# Reshaping a helical minibinder against a Lentisphaera response regulator domain

The target is a response regulatory domain-containing protein from Lentisphaera, or possibly one domain of it.

Target sequence: MSLYKSTFPAILLIESDPQMSEFFSRMISNCGYEVLTISSEDEFSSLNEDEIGIIHACIINELQDYDEFFKTYEYAFRSHNIKKAPIILITSGDEDLEPSVVSKTFHISRKVNFNFSELTEKIHDAILL

The site is mostly helical. Met20, Phe23, Phe24, Met27 and Phe116 supply a nonpolar surface, accompanied by polar residues such as Gln19, Glu22, Arg26 and Asn30. Loops contribute Asp17 and the stretch from Lys111 to Phe114, and a strand contributes Asn61.

The binder has 63 residues and meets the site with its first two helices and the loop after them.

Starting sequence: QEEEEEEEEERQEEIIEEFGNEILDKYFEEGDPDALKFFFKFLKYLNDPVLKERLLKAYEARQ

Backbone model:
Amino acid sequence: MSLYKSTFPAILLIESDPQMSEFFSRMISNCGYEVLTISSEDEFSSLNEDEIGIIHACIINELQDYDEFFKTYEYAFRSHNIKKAPIILITSGDEDLEPSVVSKTFHISRKVNFNFSELTEKIHDAILL
Amino acid sequence: QEEEEEEEEERQEEIIEEFGNEILDKYFEEGDPDALKFFFKFLKYLNDPVLKERLLKAYEARQ
């Protein structure tokens, strides 16, 4: 089956606060992207191959165990022979992130001086990778 | 190009204000006691003093 039909990019949004999740979903949808929302890293393991295959970028607003999630994330794409979707991380951390987190993310937005226009620009950049 | 960027920014501002007003309505019209706490958390996300002031005025108008 040829996949000549145009598909909208899907952005995976990981956000545990339902009100912030709704807000981010509206902002991302305004950019023309579909949004796939989960509330925690545990829900990522429930995504099937079709869902993995449509993810063009992932936005994470805070996680407890980044190393464990990054391993699961990388494996999910690799096991289906799909290029890993870039990760954009939103964090409120007041210390430097560990090098392993920095090296595995495409972009990091800090909540201090948060800029929604910058976020949408980085989403666009990530999808073009 | 410049017009498309201005239109996108205007739509972003409209979404932000609409969402902020919806949170205020949850507090003042629906009586959700947690909505006001979230409203001020939401304002902290905004790095635009003009939008912050507009939403604060919307809060004041409802009191």

All structures and binding effects described here are computed, not measured. Each variant is built on, and compared with, the best design so far, called the incumbent.

## 1. A35M

With A35M, in the binder's second helix, the variant comes out ahead in the prediction. Ala35 makes no steady contact, whereas the longer methionine lies against target Gln19, and binder Lys26 gains a hydrogen bond to that same glutamine. The added reach probably fills unused space. Met35 is carried forward.

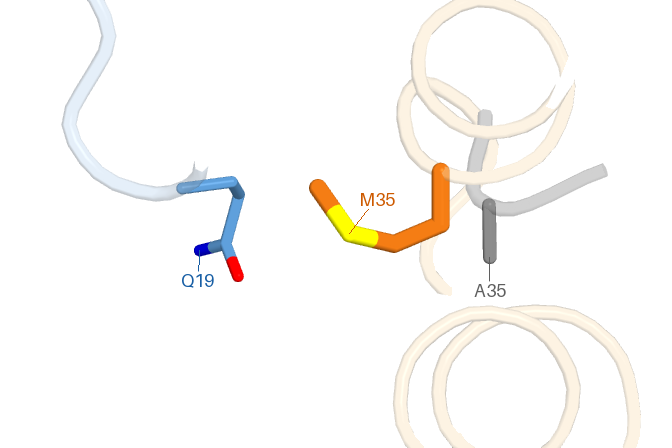
A35M beside target Gln19, with the old side chain in gray, the new one in orange and target residues in blue. Throughout, dashed lines are the polar contacts of just the one model drawn; the discussion ignores those that don't recur across predictions.

## 2. E8Q, Q12M and F38M

Together, E8Q, Q12M and F38M come out behind in the prediction. Binder position 8 remains marginal. Met12 keeps the contact with target Met27 but cannot reproduce the glutamine's hydrogen bond to Ser117, and Met38 loses the phenylalanine's contact with Asp17. Target Phe116 also trades binder Ile16 for Leu46. Any of these changes could contribute.

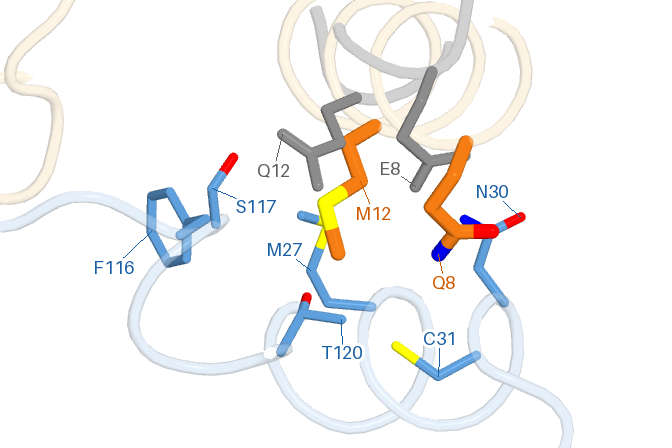
Q12M and E8Q near target Met27, Asn30, Phe116 and Ser117.

## 3. Q12E, M35A and N47D

The variant carrying Q12E, M35A and N47D also falls behind in the prediction. Binder Glu12 loses the hydrogen bond to target Ser117, and restoring Ala35 gives up the contact with Gln19. In the binder's loop, Asp47 extends its contacts from target Asn113 to Phe114 and Asn115, with a backbone hydrogen bond to Phe114. That gain apparently cannot offset the losses.

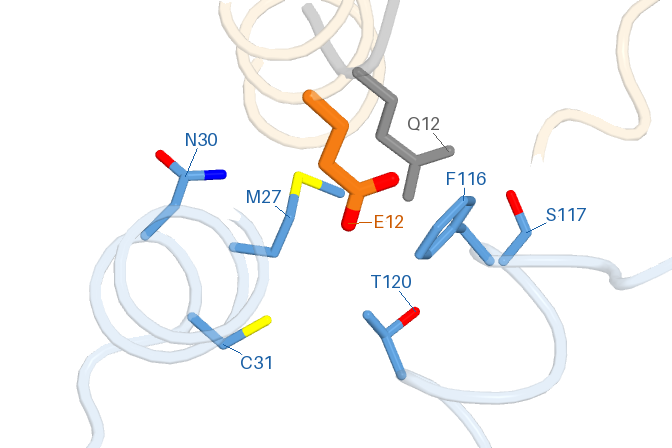
Q12E near target Met27, Ser117 and Thr120.

## 4. E22K and F38M

Pairing E22K with F38M puts the variant far behind in the prediction, with no reliable placement on the target. In the incumbent, binder Glu22 forms a salt bridge with target Arg26, and Phe38 rests on Asp17, Gln19 and Met20. Met38 still allowed a defined complex in variant 2, so I suspect the lysine, which would face a like charge, although it is not tested alone.

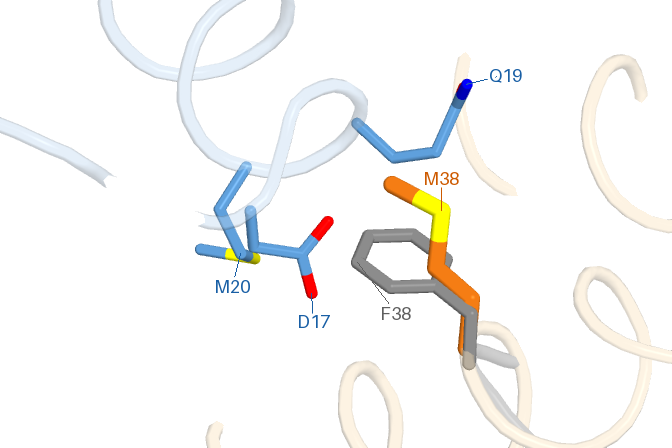
F38M near target Asp17, Gln19 and Met20, with the variant laid onto the earlier design's pose.

## 5. Y45E

Y45E alone comes out far behind in the prediction. Binder Tyr45, late in the second helix, lies against target Met20, Phe24, Lys111 and Phe114 and hydrogen-bonds to Asn61. With glutamate, the binding mode becomes uncertain. The likely cost is losing a broad ring and placing a charge among nonpolar side chains.

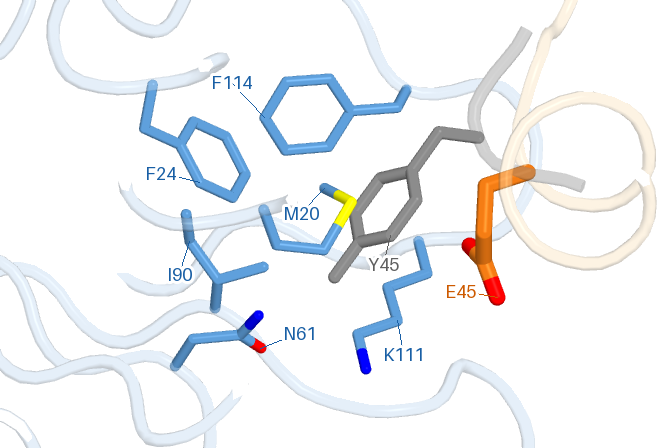
Y45E among target Met20, Phe24, Asn61, Lys111 and Phe114, with the variant superimposed on the earlier pose.

## 6. F19E

The prediction places F19E, in the first helix, far behind. Binder Phe19 covers target Gln19, Glu22 and Phe23, and without it no convincing complex emerges. Glutamate would cover this surface poorly and could be repelled by the target's Glu22.

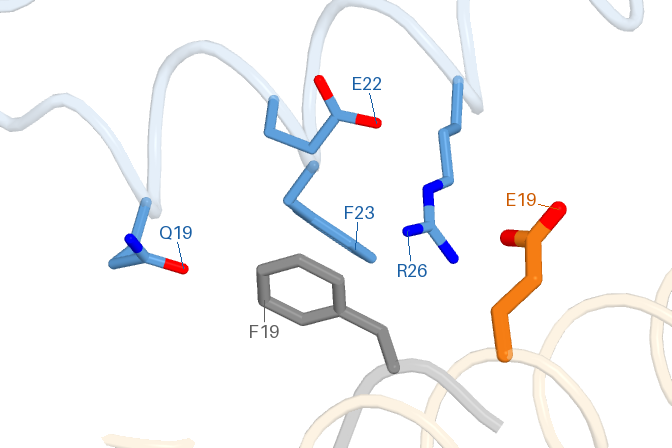
F19E beside target Gln19, Glu22, Phe23 and Arg26, with the variant overlaid on the earlier pose.

## 7. E8I and D34E

E8I with D34E comes out ahead in the prediction. Binder Glu8 only grazes target Asn30, while Ile8 hydrogen-bonds to it through the backbone. Position 34 has no steady contact either way. Along the first helix, binder Arg11 now rests on target Asn30, Gln12 bonds to Thr120, and Ile15 reaches Phe23. The helix seems better seated, though neither substitution can be credited separately. Both join the incumbent.

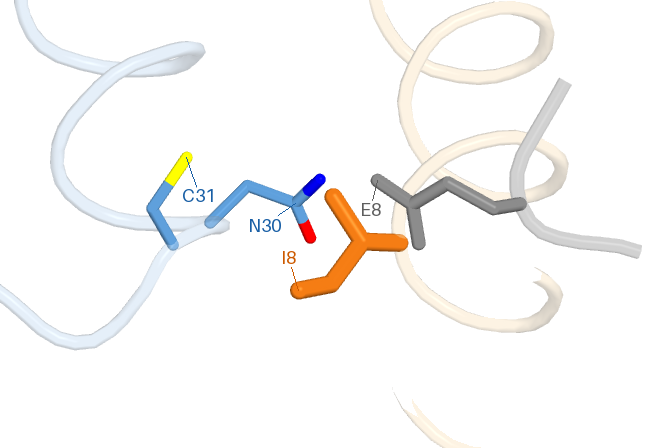
E8I next to target Asn30 and Cys31.

## 8. I8F and E22Q

Combining I8F and E22Q leaves the variant far behind in the prediction. Binder Phe8 spreads over target Asn30, Cys31 and Thr120, but the backbone hydrogen bond disappears, as does binder Ile15's contact with Phe23. Gln22 replaces the salt bridge with hydrogen bonds to target Glu22 and Arg26. The bulky ring may displace the helix, the lost charge may matter, or both.

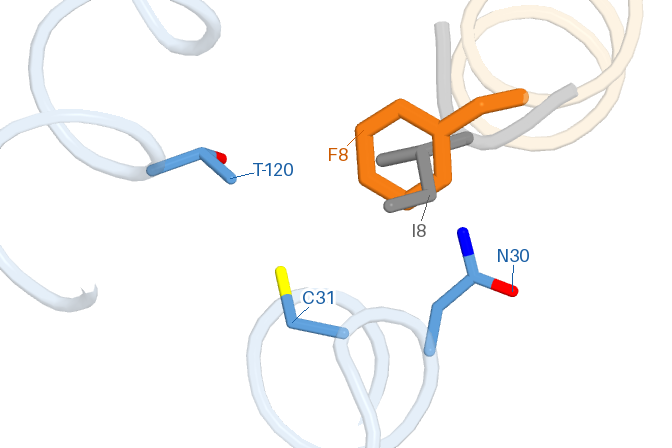
I8F near target Asn30, Cys31 and Thr120.

## 9. F38Y

F38Y comes out behind in the prediction. The binder's new tyrosine keeps the contacts with target Gln19 and Met20 and adds hydrogen bonds to Asp17 and the Met20 backbone. However, binder Ile23 and Met35 both lose touch with Gln19. Accommodating the hydroxyl may disturb neighboring packing and cost more than the new bonds repay.

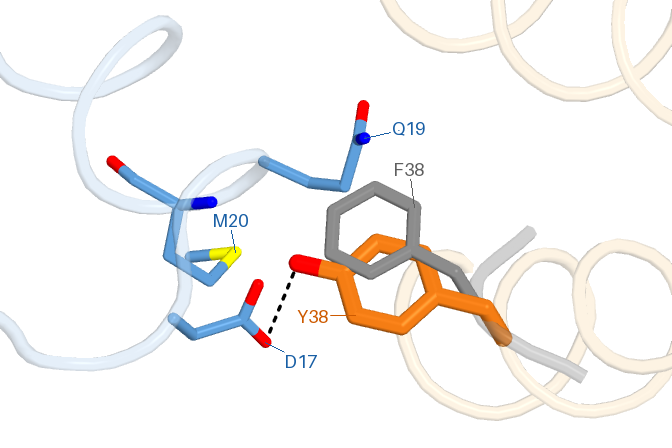
F38Y against target Asp17, Gln19 and Met20.

## 10. F42N

With F42N, the variant lands far behind in the prediction. Binder Phe42, in the second helix, meets target Phe23 ring against ring, and the asparagine variant has no well-defined position on the target. A small polar amide is presumably a poor partner for that aromatic surface.

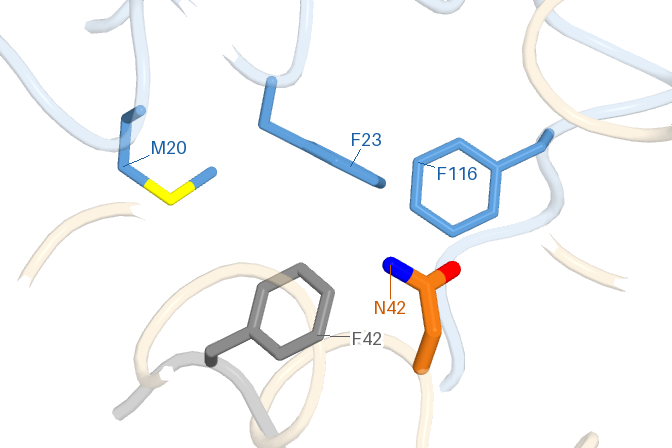
F42N near target Met20, Phe23 and Phe116, with the variant laid onto the earlier pose.

## 11. E9Q, F19Y and F42I

E9Q, F19Y and F42I together come out far behind in the prediction. Binder Gln9 gains a hydrogen bond to target Ser117, and Tyr19 gains one to the Gln19 backbone. But Ile42 scarcely reaches target Phe23, which also loses binder Ile15, and target Gln19 loses binder Ile23 and Lys26. Given variant 10, removing the ring at 42 is a plausible cause, but the blame cannot be divided.

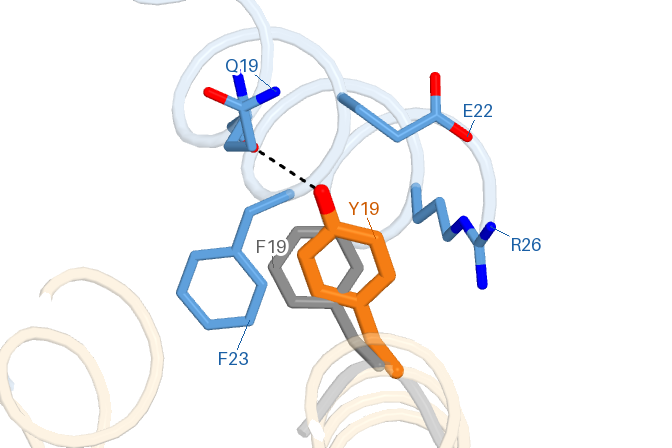
F19Y beside target Gln19, Glu22, Phe23 and Arg26.

## 12. I8L, E9M and R11V

The set I8L, E9M and R11V finishes behind in the prediction. Binder Leu8 lacks the isoleucine's backbone bond to target Asn30, and the short Val11 only brushes that residue where arginine lay against it. Position 9 stays marginal. Binder Gln12 regains its bond to Ser117, but Ile15 leaves Phe23 and Tyr45 loses a backbone bond to Phe114. A looser hold around Asn30 may be responsible.

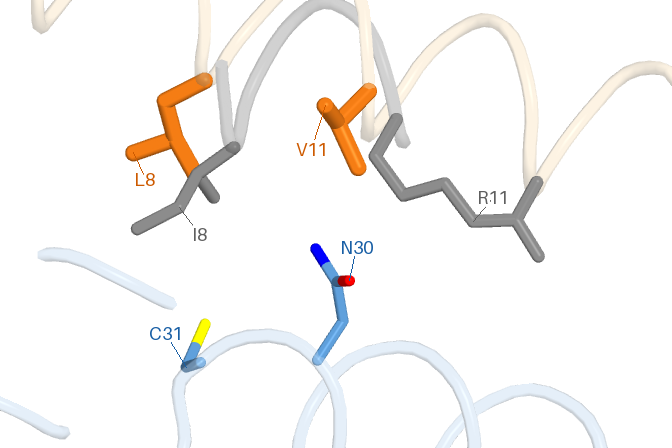
I8L and R11V near target Asn30 and Cys31.

## 13. E22K, K26Y and L46I

With E22K, K26Y and L46I, the variant comes out far behind in the prediction and cannot be placed with confidence. The substitutions replace the binder's salt-bridge partner for target Arg26, a hydrogen-bond donor to Gln19, and a leucine that only skims Phe116. As in variant 4, Lys22 accompanies the loss of a defined complex, strengthening the suspicion without proving it.

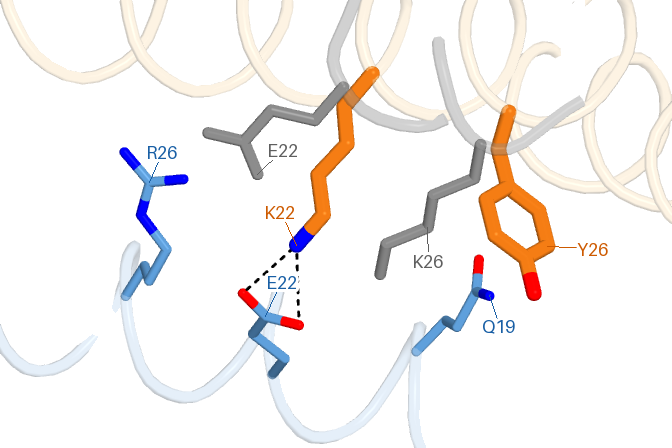
K26Y and E22K near target Gln19, Glu22 and Arg26.

## 14. K26R, K44G and L46V

K26R, K44G and L46V bring the variant out ahead in the prediction. Binder Arg26 retains the hydrogen bond to target Gln19 and adds a salt bridge to target Glu22, despite approaching the target's own Arg26. Position 44 remains peripheral, and Val46 has no steady contact. Binder Gln12 gains bonds to Ser117 and the Phe116 backbone, and Lys41 reaches Met20, while Tyr45 loses its backbone bond to Phe114. The salt bridge is an attractive explanation, but it is not isolated. All three substitutions are kept.

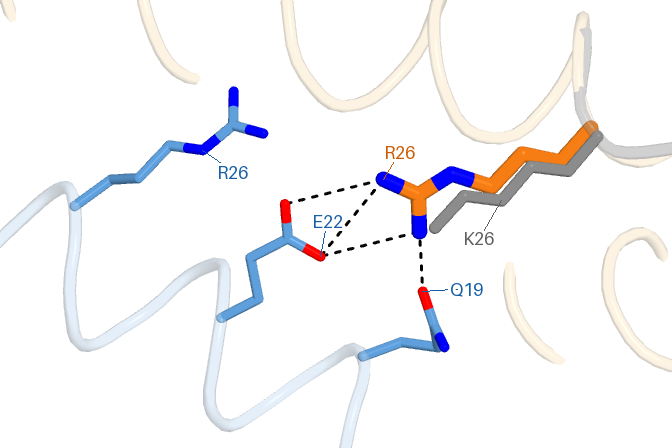
K26R facing target Gln19, Glu22 and Arg26.

## 15. M35A and N47D

The pair M35A and N47D comes out behind in the prediction. Binder Ala35 again abandons target Gln19. Asp47 touches Phe114 and Asn115 but gives up the asparagine's contact with Asn113 and its bond to the Phe114 backbone. Binder Gln12 also loses Phe116 and Ser117. The result agrees with variant 1 on Met35, leaving the aspartate's own effect uncertain.

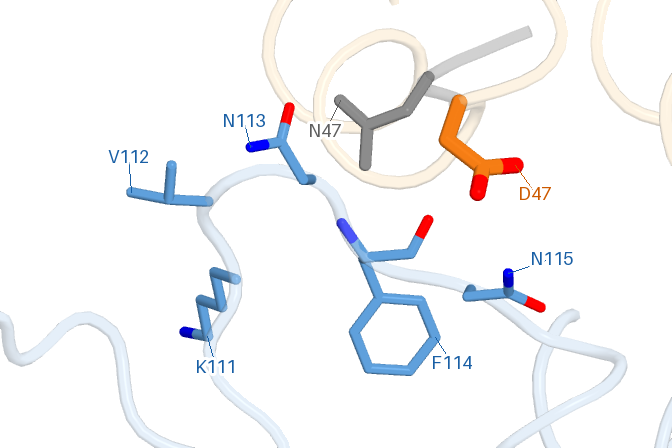
N47D along target Lys111 to Asn115.

## 16. E9Y, R26M and Y45F

E9Y, R26M and Y45F end up behind in the prediction. Binder Tyr9 gains contact with target Ser117, though Gln12 loses its bond there. Met26 forfeits the arginine's salt bridge and hydrogen bond. Phe45 keeps target Met20, Lys111 and Phe114, but loses Phe24, Phe116 and the hydrogen bonds to Asn61 and Lys111. The polar groups at 26 and 45 probably help, though their shares are unknown.

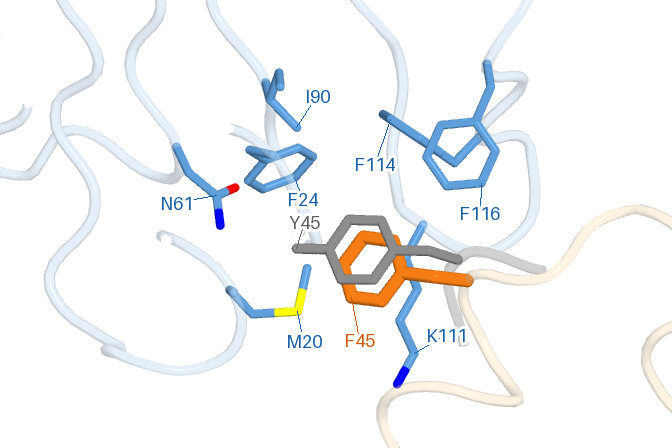
Y45F among target Met20, Phe24, Asn61, Lys111, Phe114 and Phe116.

## What the target wants from a binder

Variant 14 is the overall best, carrying E8I, K26R, D34E, A35M, K44G and L46V. It comes out far ahead of the starting design in the prediction, with a confidently modelled interface.

Final sequence: QEEEEEEIEERQEEIIEEFGNEILDRYFEEGDPEMLKFFFKFLGYVNDPVLKERLLKAYEARQ

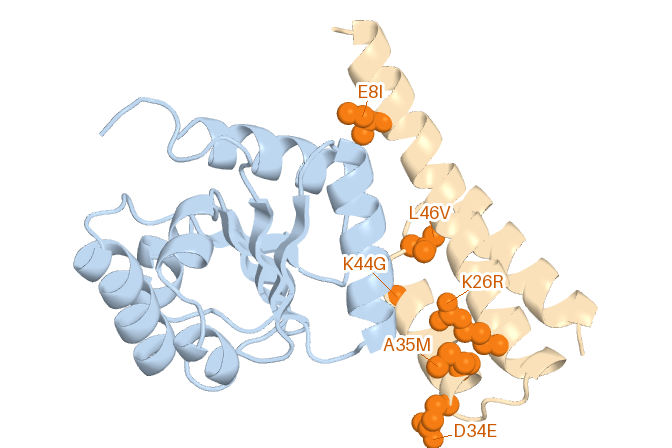
The final complex, with the target in pale blue, the binder in pale orange and side chains that differ from the start as orange spheres.

The predictions favor an aromatic center: binder Phe19 and Phe42 against target Phe23, Phe38 over Gln19 and Met20, and Tyr45 between the nonpolar surface and Asn61 and Lys111. Binder Ile15 and Ile16 extend the packing across Phe23 and Met27, and Met35 supplies the reach to Gln19.

Around that center, they favor matched polar groups, though this evidence comes from combined substitutions. Binder Glu22 pairs with target Arg26, and binder Arg26 with target Glu22. Binder Gln12 bonds to Ser117 and Thr120, while Ile8 and Arg11 hold Asn30. Binder Lys41, never varied, pairs with Asp17.

The predictions argue most clearly against glutamate at binder positions 19 or 45 and asparagine at 42, and more tentatively against removing the negative charge at 22. They also disfavor tyrosine at 38, where extra hydrogen bonds come with a loss of neighboring packing.